Designing a minibinder against Bacteroidota DNA topoisomerase III

This site on Bacteroidota DNA topoisomerase III poses a problem of mixed chemistry. Much of it is lysine and arginine, with flexible, charged side chains that water readily solvates, yet among them lies a hydrophobic patch of Tyr115, Phe130, Leu142 and Val147. A binder has to accommodate both.

Target sequence: MKCPKCTSGSIIKGKNSYGCSEWKAGCDMRVPFEFMNKKLTHQQVKRLLEKKATTKLKGFVLEGEKVEGIVKLTNDFQLEFENKTKSQSPVPGKSGKPLCPKCKKGTLIKGKTAYGCSDWKSGCDFRYPFELIKSKANGRPLTKELVLQIISA

Starting 79-residue binder: GPNNMRFELAFLKEWLEDAIEDGDDKQIKDVVDDFVEYVKKYGLKEYEKKVREMKKFLKEEDYEDAADFLLDALEEILA

Predicted structure:
Amino acid sequence: MKCPKCTSGSIIKGKNSYGCSEWKAGCDMRVPFEFMNKKLTHQQVKRLLEKKATTKLKGFVLEGEKVEGIVKLTNDFQLEFENKTKSQSPVPGKSGKPLCPKCKKGTLIKGKTAYGCSDWKSGCDFRYPFELIKSKANGRPLTKELVLQIISA
Amino acid sequence: GPNNMRFELAFLKEWLEDAIEDGDDKQIKDVVDDFVEYVKKYGLKEYEKKVREMKKFLKEEDYEDAADFLLDALEEILA
């Protein structure tokens, strides 16, 4: 894996951390095996170095509490944590999934060729084909917001 | 219908990103399973090894690495 700091070295696994092969030339790029009490996997470190951020991950500890969030690589090539732990939300739809536009009780589910409703077994027959979404998008980039706008109209 | 590979995989990526945000391991598994079917449907032979790794992660309940492998694959395909 190419070193993101010096671009000429490779990231190699050392005894206690990942480090740059060009350390003798002065490159001090390092990633610890463990960050905030979470052991980072090889895939997580690879993404961090290539994309400058992980996905949202669980199992970190901050001030004695389990937290979740994103590990970032700063412009100075240090690890930084963006806390994404939600404290609470009493709002309906807390799962983060959009509500079915027909019954407003179930959530959207993705089928092979269409969106449907999670409450299909309870009788909701909502179905919106991907082909119709593509047609109504009319060449605009498909975003979650545009898709929701199209299927709710 | 006339759904093409990029259109279907773009929807799959949205669903994966939602699963990651929610920490929804069941949805991660469902999205990986759908991707496995798309690899077969579109003959994406260069992703068959990654698919085997994703299935191994799911079996070991390593949902974060399964999602990460799939997200990398989708970002590469849709680039």
């Amino acid at each position: 894996m190419k070193c993101p700091k010096c671009t000429s070295g490779s990231i190699i696994k050392g005894k206690n951390s990942y480090g740059c092969s060009e350390w003798k030339a002065g490159c001090d790029m390092r990633v610890p095996f463990e960050f905030m009490n979470k052991k980072l996997t090889h895939q997580q470190v690879k993404r961090l170095l290539e994309k400058k951020a992980t996905t949202k991950l669980k199992g970190f500890v901050l001030e004695g509490e389990k937290v979740e969030g994103i590990v970032k690589l700063t412009n100075d090539f240090q690890l930084e944590f963006e806390n994404k732990t939600k404290s609470q939300s009493p709002v309906p739809g807390k799962s983060g999934k959009p509500l079915c536009p027909k019954c407003k009780k179930g959530t959207l589910i993705k089928g092979k060729t269409a969106y449907g409703c999670s409450d299909w077994k309870s009788g909701c027959d909502f179905r919106y084909p991907f082909e119709l979404i593509k047609s109504k998008a009319n060449g605009r980039p498909l975003t979650k917001e545009l898709v929701l706008q199209i299927i709710s109209a | 219908g006339p759904n093409n590979m990029r259109f279907e995989l773009a929807f799959l990526k949205e669903w994966l990103e939602d699963a990651i945000e929610d920490g929804d391991d069941k949805q991660i598994k469902d999205v990986v399973d759908d991707f496995v079917e798309y690899v077969k449907k579109y003959g994406l032979k260069e992703y068959e090894k990654k698919v085997r790794e994703m299935k191994k992660f799911l079996k070991e309940e390593d949902y974060e690495d399964a999602a990460d492998f799939l997200l990398d694959a989708l970002e590469e395909i849709l680039a």

All structures and binding outcomes here are computational estimates, and none has been measured. Mutations are always in the binder, and each mutant is made from and compared with the reference, the best design so far.

1. E21D/D72E. Binder Glu21, in helix 1, makes a salt bridge and a backbone hydrogen bond with target Lys56, while Asp72, in helix 4, engages target Gln43 and Arg47. The mutant is expected to be a much weaker binder, and no reliable pose emerges. Both charges are conserved, so carboxylate reach may matter at one or both positions.

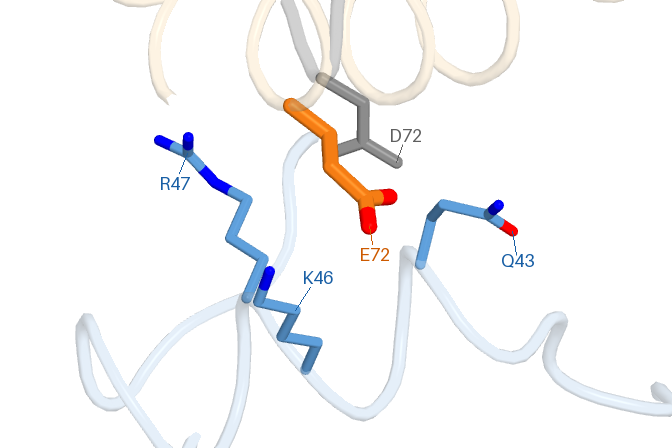
D72E beside target Gln43, Lys46 and Arg47, with the old side chain gray, the new one orange and target residues blue. Here and below, any dashes link polar atoms that lie close in one sampled model; a bond that most other predictions lack is treated as absent in the text.

2. L12M/E64W. Binder Leu12 only grazes target Lys110, but Glu64, in helix 4, pairs with target Lys38, lies against Leu57 and hydrogen-bonds to the Lys58 backbone. The pair is predicted to diminish binding sharply. The pose is uncertain, but a bulky, neutral indole could hardly reproduce the glutamate's polar contacts.

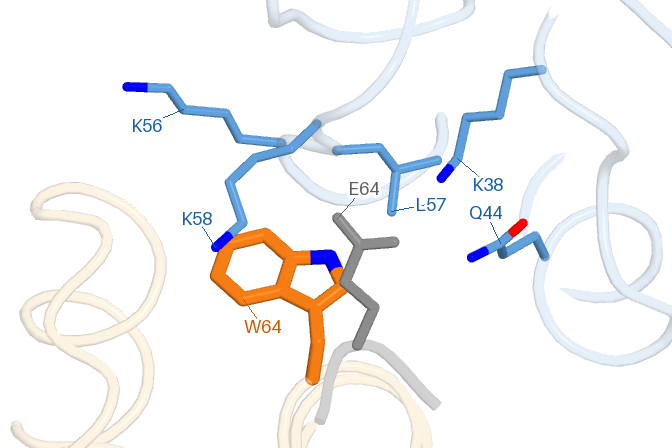
E64W, laid onto the earlier design's pose, near target Lys38, Leu57 and Lys58.

3. I20A/D22E/D65A. Binder Ile20 rests on target Thr55, Asp22 brushes target Ser95 and Lys97, and Asp65 hydrogen-bonds to target Thr41. These mutations are predicted to be strongly deleterious, leaving no dependable pose. The alanines plausibly remove useful packing and hydrogen bonding, though the three effects cannot be separated.

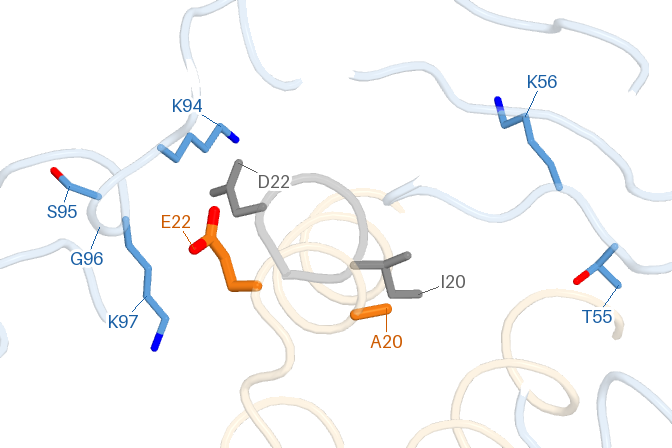
D22E and I20A with target Thr55, Lys56, Ser95 and Lys97.

4. E21R/E37G/Y38H. Binder Glu21 pairs with target Lys56; in helix 2, Glu37 skims target Lys112 and Tyr38 has no persistent partner. A weaker binder is expected. Arg21 keeps the backbone hydrogen bond but loses the salt bridge, Gly37 is out of contact, His38 grazes target Lys110, and binder Trp15 leaves target Tyr115. Charge reversal beside a lysine is a likely cost, and glycine may also loosen the helix.

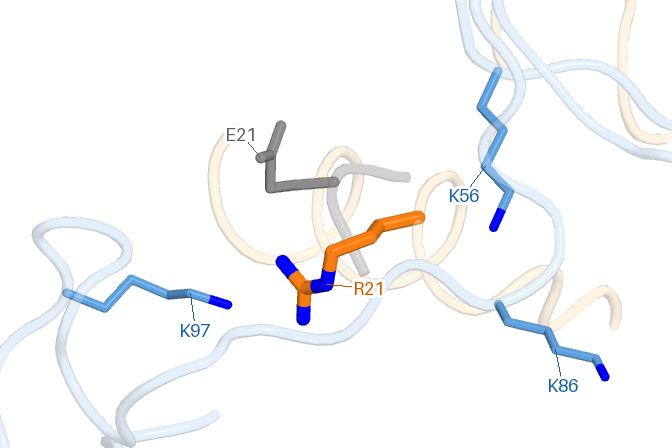
E21R with target Lys56, Lys86 and Lys97.

5. F7Q/D22F/D68F. Binder Phe7, in helix 1, covers target Lys134 and Leu142, Asp22 lightly touches target Ser95 and Lys97, and Asp68, in helix 4, meets target Gln43. Predicted binding falls steeply. Without a trustworthy pose the cause is open, although replacing two acids with aromatic rings seems ill suited to so basic a surface.

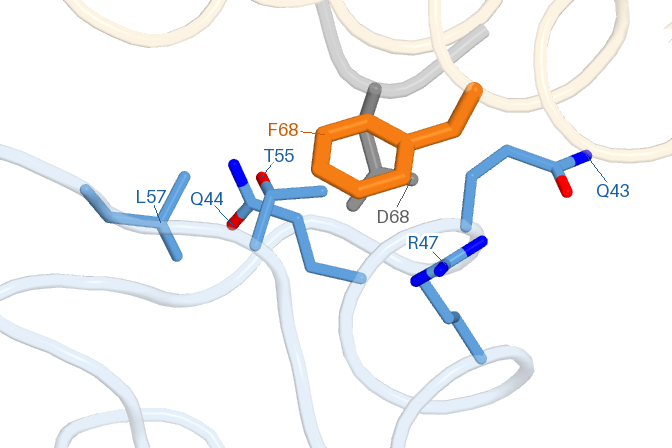
D68F among target Gln43, Gln44, Arg47 and Thr55.

6. F11Y/E21L. Binder Phe11 sits in the hydrophobic patch, against target Tyr115, Phe130, Leu142 and Val147, and Glu21 pairs with target Lys56. This mutant is expected to be a far weaker binder and cannot be placed with confidence. Leucine cannot form the salt bridge, and the tyrosine hydroxyl may be costly to bury.

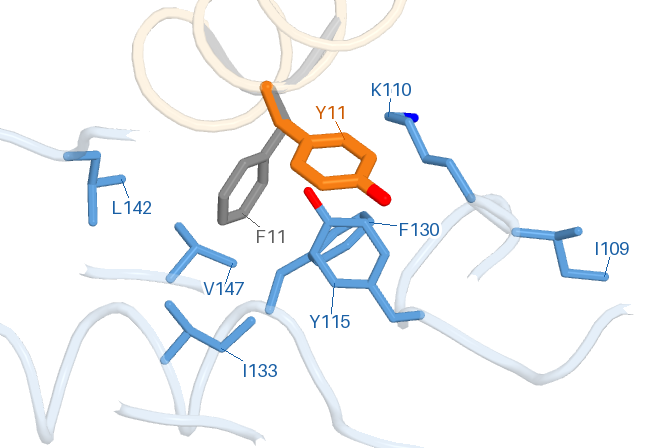
F11Y, laid onto the earlier design's pose, amid target Tyr115, Phe130, Leu142 and Val147.

7. L12M/E64H/E75Q. Binder Leu12 is marginal, near target Lys110, whereas Glu64 pairs with target Lys38 and Glu75 with target Arg47 and Lys51. The combination is predicted to diminish binding. The pose shifts: Met12 is out of contact, His64 meets target Thr55 and Leu57, and Gln75 hydrogen-bonds to target Gln43. Binder Asp65 takes over target Lys38, but Ile20 and Glu21 lose target Thr55 and Lys56. The new contacts apparently fail to repay the loss of the acids.

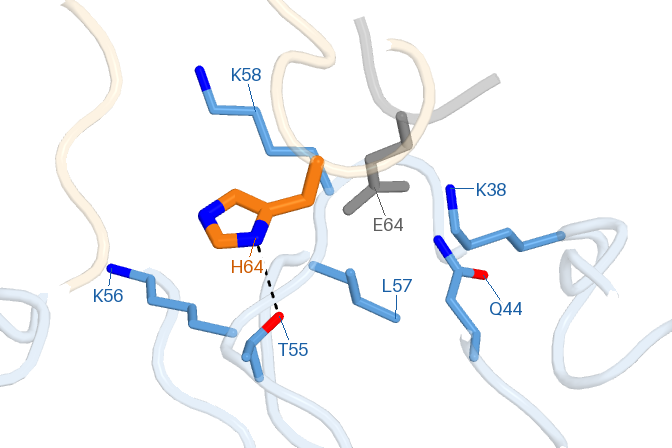
E64H near target Lys38, Thr55, Leu57 and Lys58.

8. E8D/D68T. Binder Glu8, in helix 1, has no lasting contact, and Asp68 lies against target Gln43. The pair is predicted to boost binding and becomes the reference. Asp8 forms a salt bridge with target Lys134. Thr68 touches target Gln43 and Arg47 and hydrogen-bonds to Thr55, while binder Asp65 gains a hydrogen bond to target Gln44. Threonine's compact mix of methyl and hydroxyl seems to suit this spot, but either mutation could carry the gain.

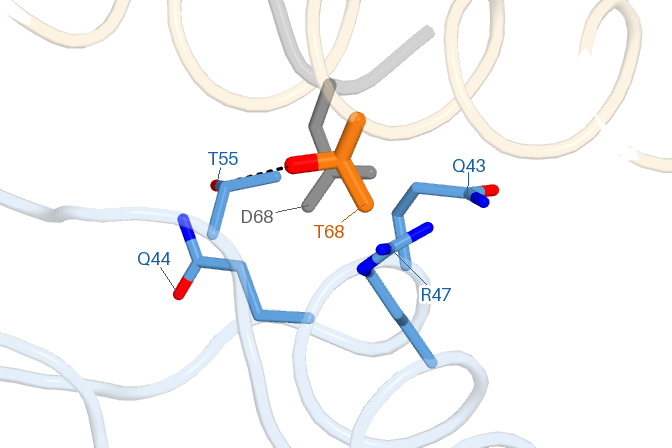
D68T with target Gln43, Gln44, Arg47 and Thr55.

9. F11R/E64Q. Binder Phe11 now contacts target Tyr115, Phe130 and Leu142, and Glu64 still pairs with target Lys38. The change is predicted to be highly deleterious. Arg11 retains only target Phe130; Gln64 keeps target Leu57 and the Lys58 backbone but loses the salt bridge. A cation in the hydrophobic patch and a missing acid are both plausible penalties.

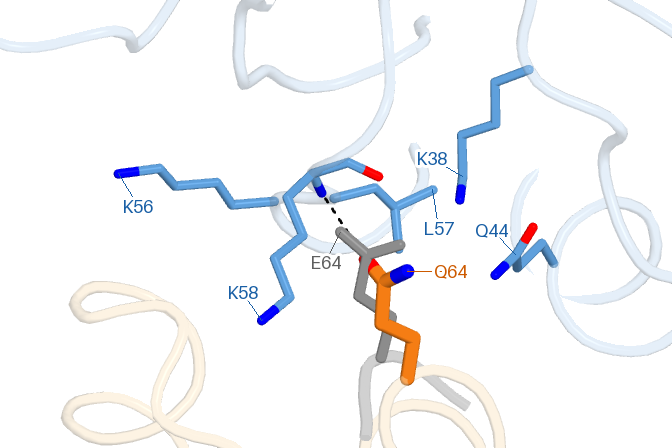
E64Q beside target Lys38, Leu57 and Lys58.

10. F11L/E14I. Binder Phe11 occupies the hydrophobic patch, and Glu14, a helical turn away, leans on target Lys144. This mutant is expected to be a stronger binder and is the new reference. Leu11 contacts target Phe130 and Leu142, Ile14 spans target Leu142, Thr143 and Lys144, and binder Trp15 reaches target Phe130. Broader nonpolar coverage probably outweighs the loss of binder Asp8's salt bridge.

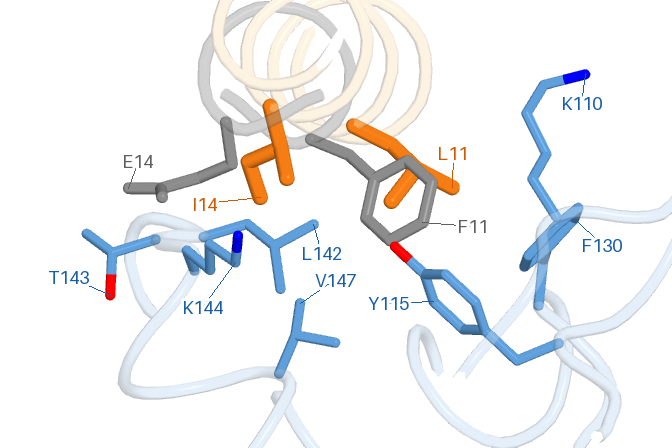
F11L and E14I against target Phe130, Leu142, Thr143 and Lys144.

11. F7N/G23N/F69L. Binder Phe7 contacts target Ile133, Lys134 and Leu142; Gly23, in the loop after helix 1, grazes target Lys58; and Phe69, in helix 4, lies on target Gln43. The trio is predicted to be beneficial and is carried forward as the reference. Asn7 keeps target Lys134 and Leu142, while Leu69 hardly reaches target Gln43. Asn23 hydrogen-bonds to target Lys56 and Glu68 and lies along Lys58, and binder Asp8 regains its salt bridge. These polar contacts may explain the gain, though no mutation is isolated.

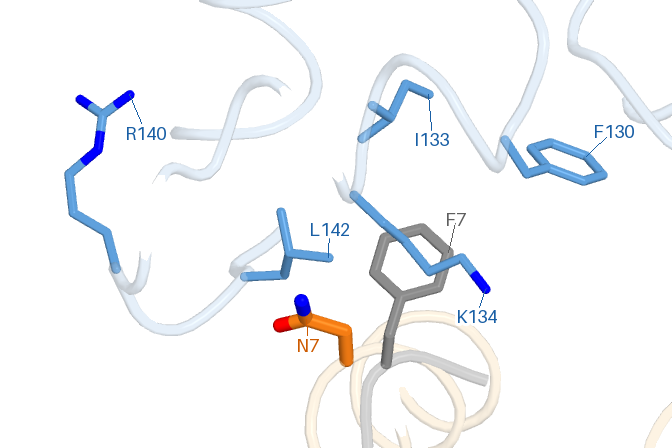
F7N near target Ile133, Lys134 and Leu142.

12. L11W/W15E. Binder Leu11 now touches target Lys134 and Leu142, while Trp15 rests on target Lys110 and Phe130 and hydrogen-bonds to Tyr115. The mutations are predicted to diminish binding. Trp11 contacts target Tyr115, Phe130, Ile133 and Lys134, and Glu15 pairs with target Lys110, but binder Asn7 and Ile14 lose contacts. The relocated indole may disturb the seating of helix 1.

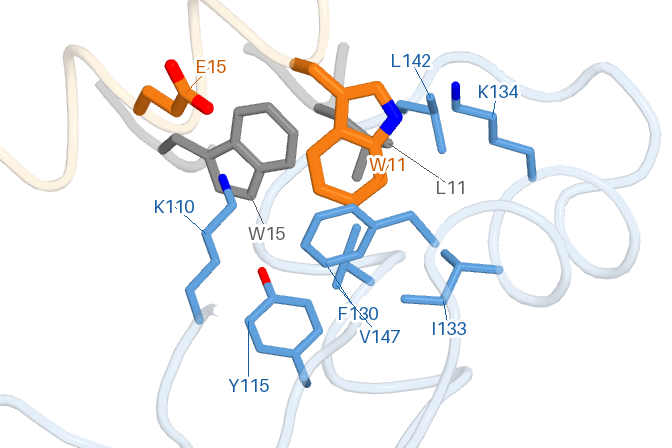
L11W and W15E with target Lys110, Tyr115, Phe130 and Lys134.

13. F57L/E64K. Binder Phe57, in helix 3, abuts target Gln43, and Glu64 engages target Lys38, Leu57 and Lys58. A much weaker binder is expected. Leu57 of the binder scarcely reaches target Gln43, Lys64 finds no stable partner, and binder Ile20 and Asn23 lose contacts with target Lys56. Repulsion by the target lysines is a likely contributor.

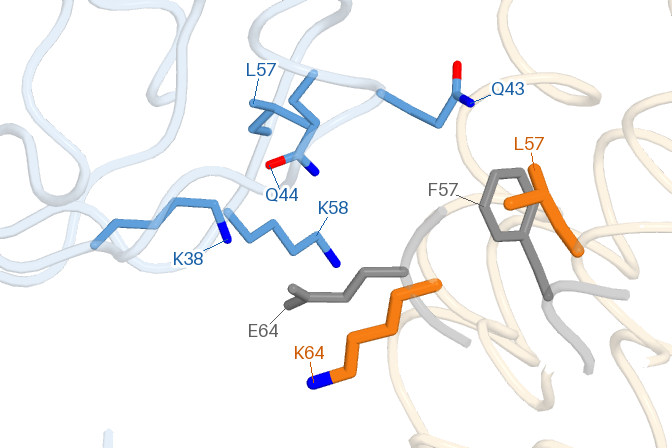
E64K and F57L near target Lys38, Gln43 and Lys58.

14. E21D/D72K. Binder Glu21 and Asp72 form salt bridges with target Lys56 and Arg47, respectively. Changing them is predicted to be severely deleterious. The binder shifts, neither new residue holds a contact, and binder Ile20 leaves target Thr55 and Lys56. Aspartate may be too short at 21, and Lys72 would be expected to repel the target arginine.

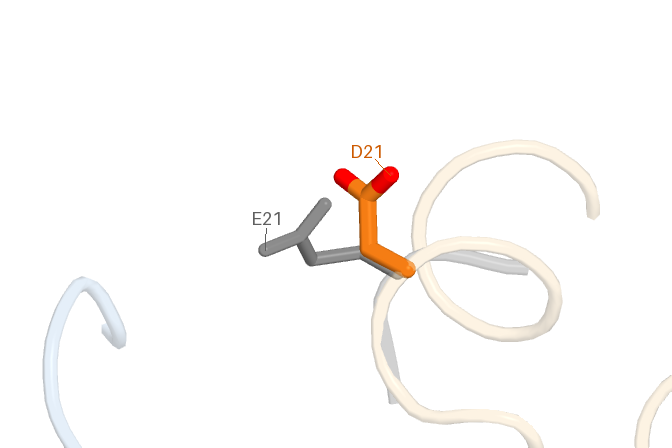
E21D, with the old binder laid onto the new pose and no target residue close enough to draw.

15. N4D/A10G. In helix 1, binder Asn4 brushes target Lys134 and Ala10 touches target Leu142. The pair is predicted to be neutral, so the reference stands. Asp4 makes no lasting contact and Gly10 only skims target Leu142, while binder Ile14 picks up target Val147, perhaps offsetting the lost methyl group.

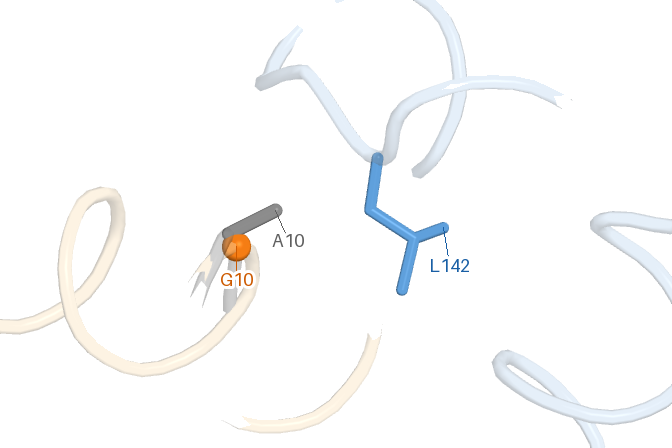
A10G beside target Leu142.

16. E48Y/A67Q. Neither binder Glu48, in helix 3, nor Ala67, in helix 4, consistently touches the target. Binding is predicted to be essentially unchanged, and the reference is kept. Tyr48 stays clear, while Gln67 hydrogen-bonds to target Thr55 and the Lys56 backbone. Binder Trp15 loses target Tyr115 and Phe130, so gains and losses may cancel.

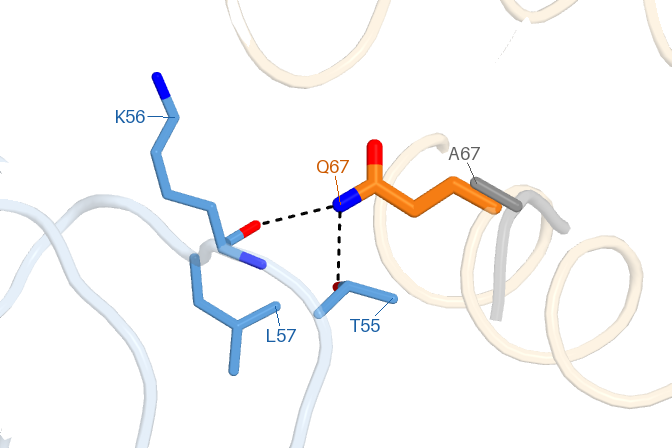
A67Q with target Thr55, Lys56 and Leu57.

The best design overall is mutant 11, carrying F7N/E8D/F11L/E14I/G23N/D68T/F69L. It is expected to be a much stronger binder than the start, and its interface is modelled with confidence.

Final sequence: GPNNMRNDLALLKIWLEDAIEDNDDKQIKDVVDDFVEYVKKYGLKEYEKKVREMKKFLKEEDYEDAATLLLDALEEILA

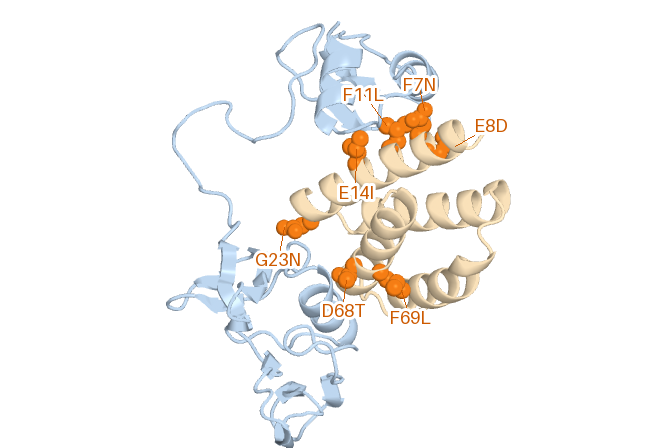
The final complex, with the target pale blue, the binder pale orange and side chains that differ from the start as orange spheres.

Since every mutant combines mutations, preferences at single positions remain inferences. The predictions favor well-placed binder acids: Glu21 for target Lys56, Glu64 for Lys38, Asp72 for Arg47, and Glu75 for Arg47 and Lys51. Binder Asp8, Asp18 and Asp22 add salt bridges to target Lys134, Lys144 and Lys97.

At and around the hydrophobic patch, they favor aliphatic binder residues at 11 and 14, with Trp15 retained against target Lys110, Tyr115 and Phe130. Small polar side chains suit other binder positions: Asn7 by target Lys134, Asn23 by Lys56 and Glu68, Asp65 by Thr41 and Gln44, and Thr68 by Gln43 and Arg47. Binder Ile20 supplies nonpolar contact with target Thr55.

The predictions argue against positive charge at binder positions 11, 21, 64 and 72, against neutralizing Glu21 or Glu64, and against altering side-chain length at 21 or 72 even with the charge kept. Mutants with tyrosine or tryptophan at 11, or phenylalanine at 22 and 68, are also predicted to bind more weakly.